Mutating a minibinder against an Activator of Hsp90 ATPase 1 family protein

Target sequence: MSAAVMVGITLDVEPEEAFRLFTEEVDVWWQRGPKFRFRPRAHGTMKFEPGEGGRLVEIYDEAKGDLYEVGRILVWEPGHRLVFEWRGPNFREGQVTEVELKFKAVDAGTRITLEHRGWETLPQDHPARHGLSDRAFLTMQGGWWEEQLVAMRGKVGREGR

Starting binder, 82 residues: SEEEIEEIEKDPELARKYLKDYVRPSPAGQAYEFITDKKILQLFVRLAAPDLNGEDESGFTPEEKKLLDKAMAKAYEEYIKQ

The predicted pose of the binder on its target:
Amino acid sequence: MSAAVMVGITLDVEPEEAFRLFTEEVDVWWQRGPKFRFRPRAHGTMKFEPGEGGRLVEIYDEAKGDLYEVGRILVWEPGHRLVFEWRGPNFREGQVTEVELKFKAVDAGTRITLEHRGWETLPQDHPARHGLSDRAFLTMQGGWWEEQLVAMRGKVGREGR
Amino acid sequence: SEEEIEEIEKDPELARKYLKDYVRPSPAGQAYEFITDKKILQLFVRLAAPDLNGEDESGFTPEEKKLLDKAMAKAYEEYIKQ
């Protein structure tokens, strides 16, 4: 069985706006703290550099070039699809995962589905697997993403007013 | 509960387990395993308990926040070497 996380959420906005919120406002909704950010307590700014070949980064000091690169953007289709690479701080060469978001118009707004795949590129004893079986890890990682998507939906409600 | 948190912070091994479980899964979740100072662990346990994502630091002095920042930076450097 492939090592993939699958979660989803519905936002009450059109697909192009859902895409914009996910990308352009990532620092607003991506939760802070050691559970969610890439350098715990470093208080960085999350940013998508738009377009294929751009990056998802967390910036700590732009003048010094001090940032964490989460991964490169592989697909950038506003209102439809976003794919970017994801690597943790101790991933080695050849160890990379992918996050894919799909945005689909539905009666209530936009259904966003998220797939986080490629965890099989990491050995099961890799520190980023947290000592868990594949199933337990994917379940916990799914909960992690679900918390993030719920946080985004809450931020849209307040700001989308 | 407050009683449960006080019990956890008295024992460094319970504190490390609690923090590890709190941040799992996360991009840098196991970095807490490299914190050795008991007082620093107590501060992290109290931070995690009232705020699952670590955003509410209103109960900490500026000095305590600086200690947490320094301790985590050192632990993170050790973690990324794994």

The site on this Activator of Hsp90 ATPase 1 family protein is mostly loops. One runs from Gln31 to His43 and mixes basic side chains with prolines and phenylalanines. Others supply Pro89, Asn90, His130 and Leu132, while a helix adds Met140, Gln141 and Trp144.

All structures and outcomes here are computed predictions, not measurements. Every mutation is in the binder, and each mutant is compared with the working design, the best so far.

1. Y22I+R24A+L68R alters Tyr22, which grazes target Pro34 and Lys35; Arg24, which lies against target His130, Leu132 and Met140; and Leu68, which rests on target Arg41. The mutant's predicted binding is preserved, and the starting binder remains the working design. Ile22 finds no consistent partner, Ala24 makes only glancing contact, and Arg68 puts positive charge near target Arg41. These apparent losses do not explain the unchanged result.

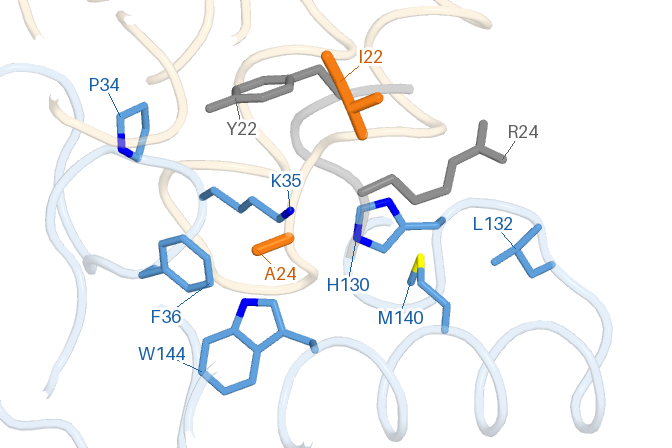
R24A and Y22I near target Pro34, Lys35, His130 and Met140, with old side chains gray, new ones orange and target residues blue. Dashes in these pictures mark polar contacts in a single prediction; the discussion ignores those that don't recur across predictions.

2. I80M replaces a helix 5 isoleucine touching target Pro89. Predicted affinity holds steady, so Ile80 stays. Methionine meets the same proline, suggesting that either hydrophobic side chain serves.

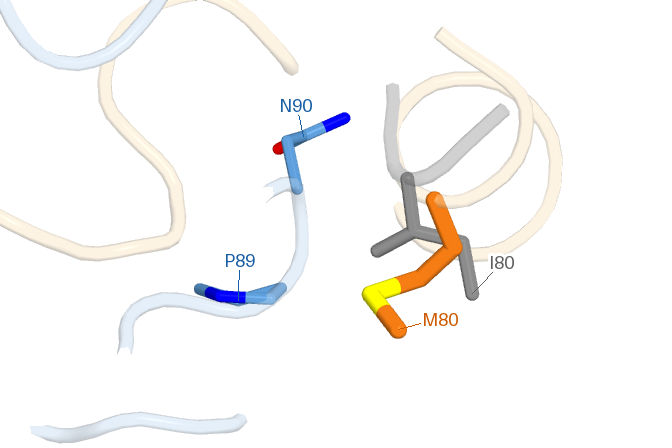
I80M beside target Pro89 and Asn90.

3. F44S+M72D changes Phe44, which leans on target Arg41, and Met72, which covers target Pro40 and Arg41. For predicted binding, the pair is detrimental and is dropped. The binder cannot be placed reliably. Losing nonpolar cover around the arginine may be responsible, though the two effects cannot be separated.

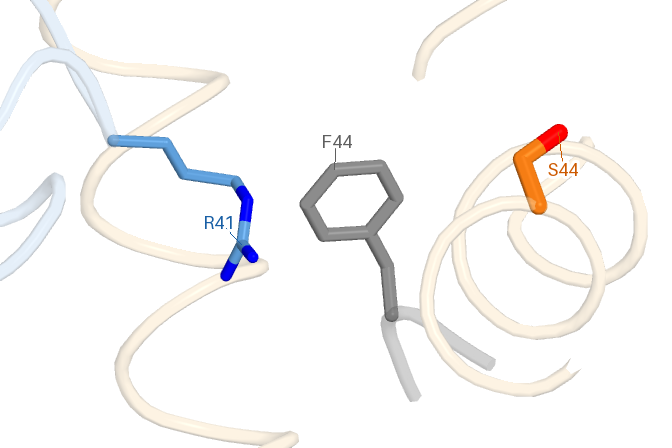
F44S beside target Arg41, overlaid on the working design's pose.

4. R24K+A28G alters two loop residues: Arg24, against target His130, Leu132 and Met140, and Ala28, against target Pro40. According to the structural model, binding increases greatly, and this becomes the working design. Lys24 keeps all three partners, while Gly28 only skims the target. Binder Ser26 and Gln30 gain hydrogen bonds to target His130 and the target Pro127 backbone, respectively. The loop may settle more closely, but neither mutation can take sole credit.

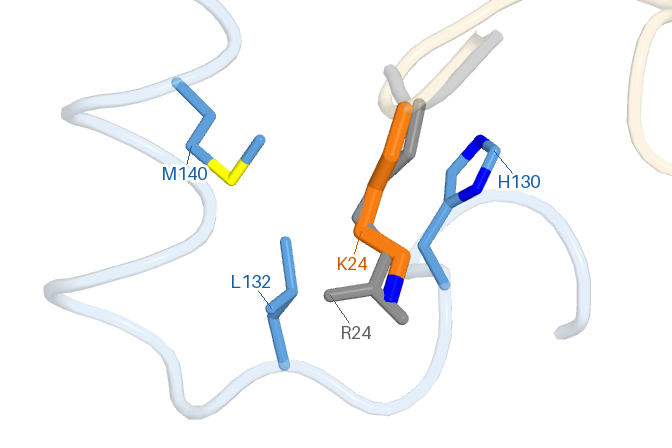
R24K beside target His130, Leu132 and Met140.

5. K24R+P25G+Y32F restores arginine where Lys24 meets target His130, Leu132 and Met140. It also replaces Pro25, against target His130, Met140, Gln141 and Trp144, and Tyr32, against target Pro34. With these in place, predicted binding is stronger, and all three carry forward. Arg24 retains only target Met140, and Phe32 keeps target Pro34. The Gly25 backbone hydrogen-bonds to target His130, Gln141 and Trp144. Glycine offers flexibility and a backbone NH that proline lacks, a plausible contribution that this mutant does not isolate.

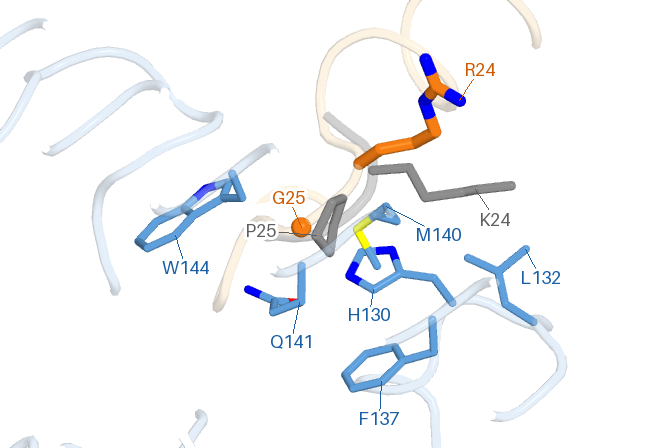
P25G and K24R near target His130, Met140, Gln141 and Trp144.

6. G28R puts a long, charged side chain where glycine skims target Arg37, Phe38, Pro40 and Pro89. Introducing it is expected to lower binding sharply, so Gly28 stays. No dependable arrangement emerges, probably because arginine is crowded here and faces a basic loop.

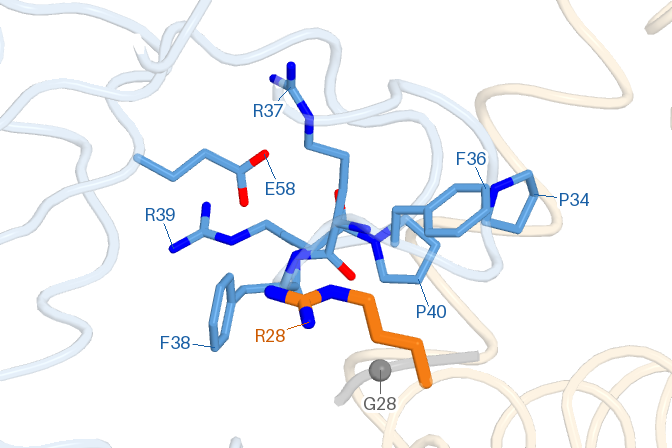
G28R near target Arg37, Phe38 and Pro40, overlaid on the working design's pose.

7. P27D+E55H replaces Pro27, nestled against target Phe36, Phe38 and Trp144, and Glu55, against target Gln31 and Arg32. The mutant's predicted binding is greatly diminished, and it is discarded. Asp27 lies by target Gly88 and Pro89 instead, while His55 keeps only target Arg32. Aspartate probably suits the aromatic patch poorly, and losing an acid near arginine may also matter.

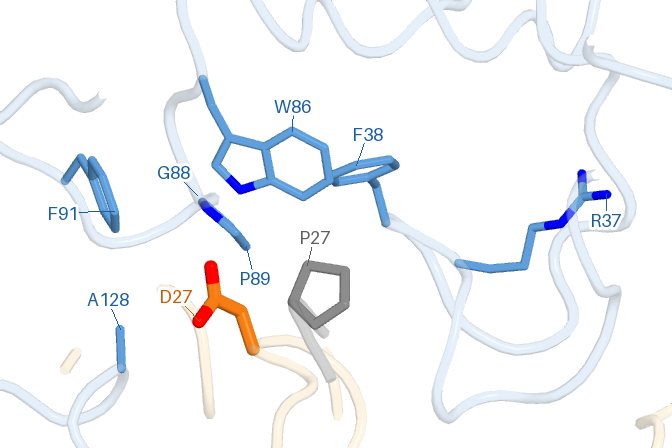
P27D near target Phe38, Trp86, Gly88 and Pro89.

8. R24Y+E55Y+M72R changes the residues touching target Met140 (Arg24), Gln31 and Arg32 (Glu55), and Pro40 and Arg41 (Met72). Predicted affinity falls steeply, and none is kept. The complex is too uncertain to assign contacts. Removing an acid and adding a base could disfavor this positive surface, as could the tyrosines' bulk.

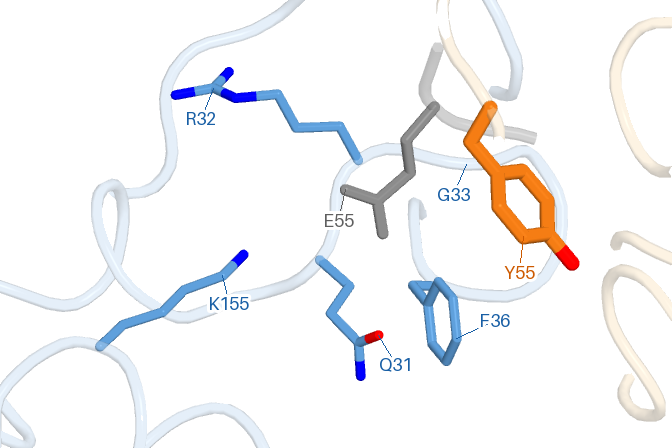
E55Y near target Gln31, Arg32 and Gly33, overlaid on the working design's pose.

9. F44I removes the helix 4 ring resting on target Arg41. As far as predicted binding goes, it is highly detrimental, so Phe44 stays. Ile44 makes no lasting target contact. Hydrophobicity alone seems insufficient: the ring's reach and flat face probably suit arginine, consistent with the mutant containing F44S.

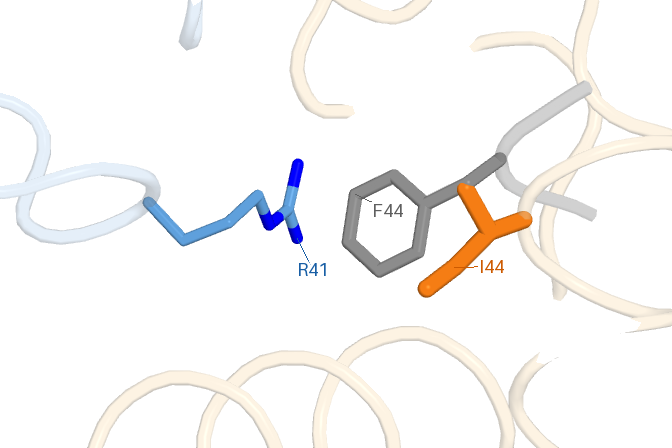
F44I beside target Arg41.

10. S26D+P27I+E57W replaces Ser26, hydrogen-bonded to the backbone of target Pro34 and Lys35; Pro27, on the target's aromatic patch; and Glu57, salt-bridged to target Arg41. In the model, binding decreases greatly, and the mutant is set aside. No reliable placement is found. A hydroxyl donor, a rigid ring and a negative charge go together, and any could matter.

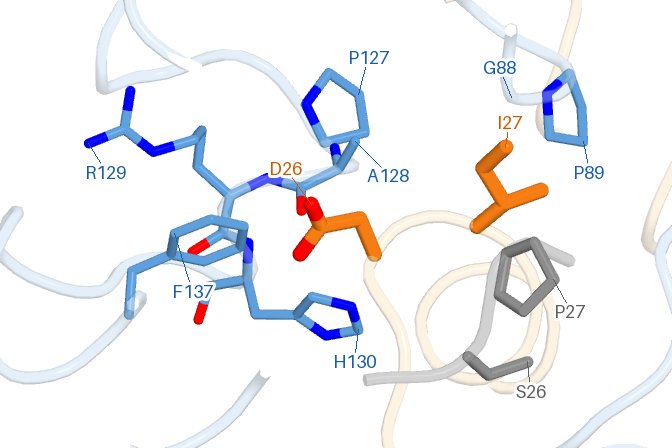
P27I and S26D near target Pro89, Pro127 and His130, overlaid on the working design's pose.

11. Y22D+L47Y changes Tyr22, now against target Pro34 and Lys35, and Leu47, which grazes target Arg41. With both in place, predicted binding is weaker, so neither is kept. Asp22 only brushes target Lys35, and Tyr47 has no consistent target partner. Lost ring contact may contribute, although Ile22 was tolerated in mutant 1, when that contact was marginal.

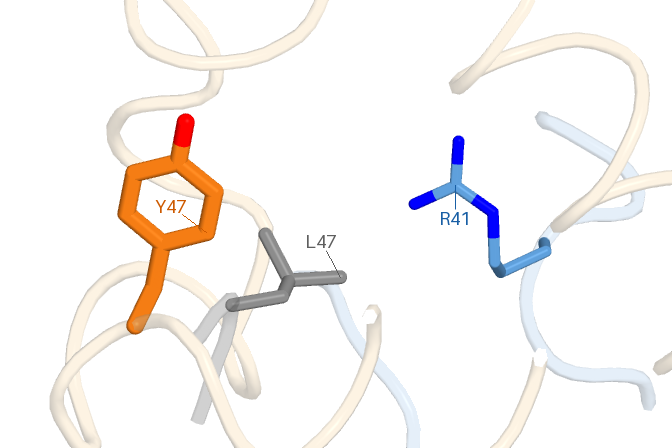
L47Y near target Arg41.

12. G25D+L68N+D69T alters Gly25, whose backbone bonds to target His130, Gln141 and Trp144; Leu68, against target Arg41; and Asp69, which salt-bridges that arginine and hydrogen-bonds to target His43. Introducing them is expected to lower binding severely, and they are dropped. The binder's position is uncertain, perhaps because two separate anchors are disturbed at once.

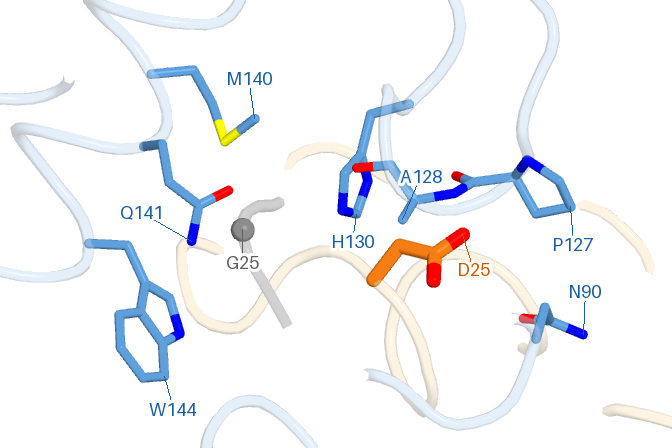
G25D near target His130, Gln141 and Trp144, overlaid on the working design's pose.

13. R24K, now alone, changes the arginine touching target Met140. The mutant's predicted binding is enhanced, and it becomes the working design. Lysine touches the same methionine, so the contacts do not explain the gain. The result does suggest that mutant 5 improved despite its K24R.

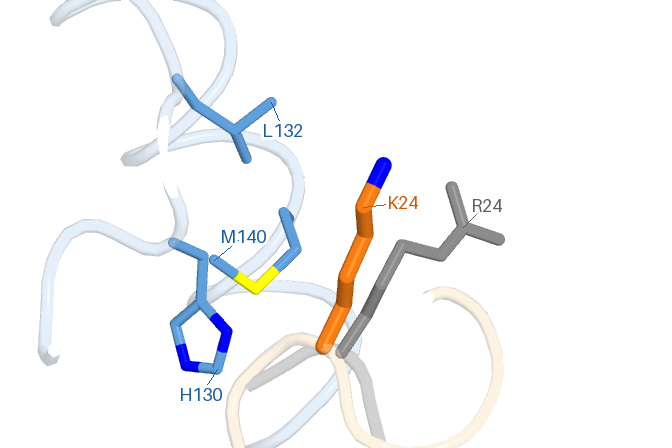
R24K beside target His130, Leu132 and Met140.

14. G28Q replaces a glycine whose backbone now hydrogen-bonds to that of target Arg37. Predicted affinity falls sharply, so Gly28 stays. No trustworthy complex results. Since neutral glutamine fares as poorly as arginine, limited room or a need for glycine's flexibility is likelier than charge alone.

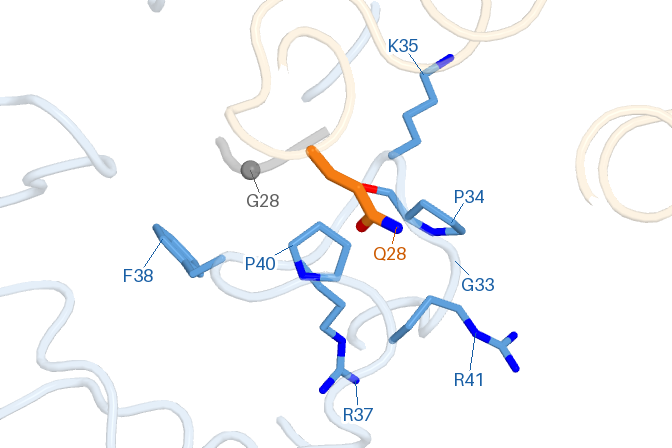
G28Q near target Arg37, Phe38 and Pro40, overlaid on the working design's pose.

15. G29F adds a ring in helix 3, where glycine lightly contacts target Pro34, Arg37 and Pro40. For predicted binding it is strongly detrimental and is discarded. Phe29 meets both prolines, but binder Pro27 and Gly28 lose target Arg37, and binder Glu55 loses its bond to the target Gly33 backbone. The ring seems to wedge its neighbors away.

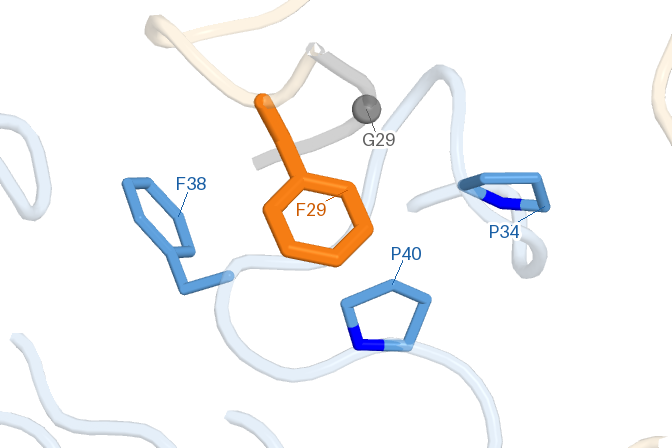
G29F near target Pro34, Phe38 and Pro40.

16. V23F+L47M changes Val23, which skims target Lys35 and His130, and Leu47, which skims target Arg41. According to the model, binding decreases, and neither is kept. Both new residues reach target Pro34, and Phe23 also meets target Lys35. However, binder Tyr22 loses that proline, Gly25 its bond to target His130, and Pro27 its contact with target Arg37. The new contacts apparently displace more useful ones.

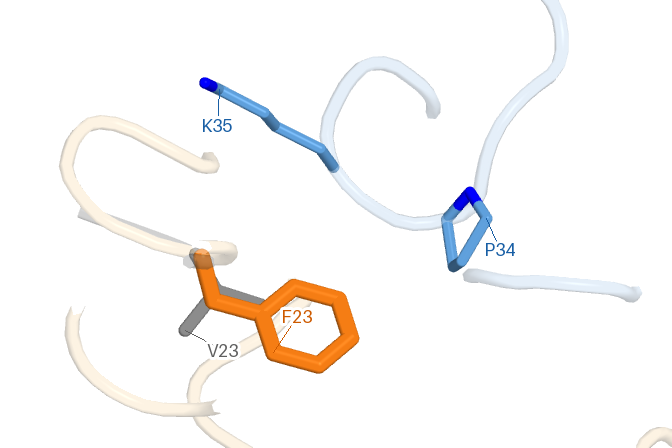
V23F beside target Pro34 and Lys35.

17. L68Y enlarges the leucine resting on target Arg41. With it in place, predicted binding is much weaker, so Leu68 stays. Tyrosine still touches the arginine, but binder Pro27 loses target Phe36 and Arg37, and binder Phe32 loses target Pro34. As flexible Arg68 was tolerated in mutant 1, the rigid ring may be shifting the binder.

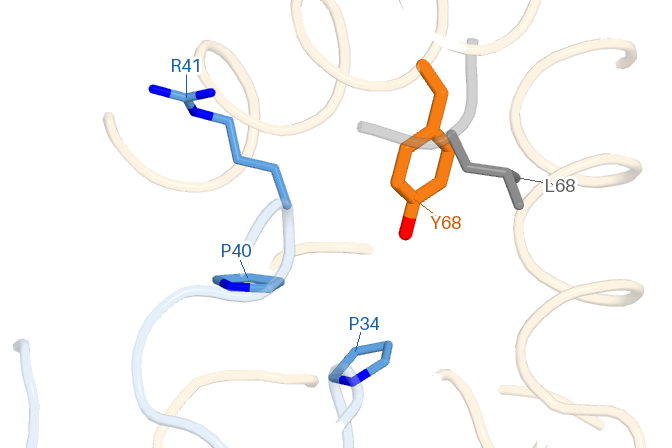
L68Y near target Pro34, Pro40 and Arg41.

The best design is mutant 13, which carries R24K+P25G+A28G+Y32F and is predicted to bind far better than the starting binder.

Final sequence: SEEEIEEIEKDPELARKYLKDYVKGSPGGQAFEFITDKKILQLFVRLAAPDLNGEDESGFTPEEKKLLDKAMAKAYEEYIKQ

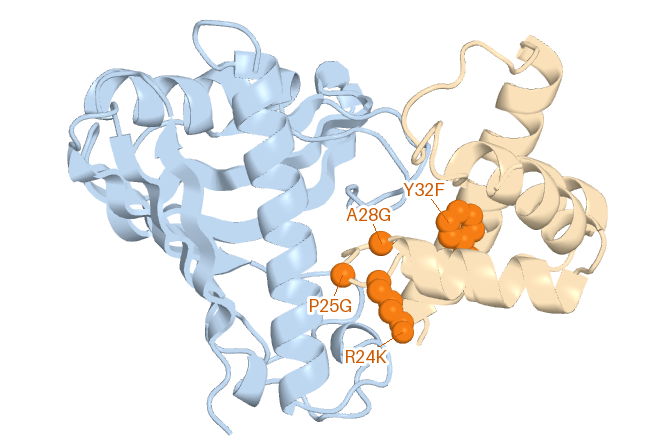
The final complex, with the target pale blue, the binder pale orange and side chains that differ from the start as orange spheres.

The predictions favor a close-fitting loop at binder positions 24 to 28. Lysine is preferred to arginine beside target Met140. Gly25 bonds through its backbone to target His130 and Gln141, Ser26 bonds to the target backbone at Pro34 and Lys35, Pro27 sits among target Phe36, Phe38, Trp86 and Trp144, and Gly28 pairs with the target Arg37 backbone.

They also favor surrounding target Arg41 with aromatic Phe44, aliphatic Leu68 and Met72, and acidic Glu57 and Asp69, while keeping Glu55 beside target Arg32. The evidence for Gly25, Ser26, Pro27, Met72 and the acids comes only from combined mutations. Position 80 accepts isoleucine or methionine. Avoid bulky side chains at 28 and 29, isoleucine at 44 and tyrosine at 68, and be wary of added contacts that displace the loop.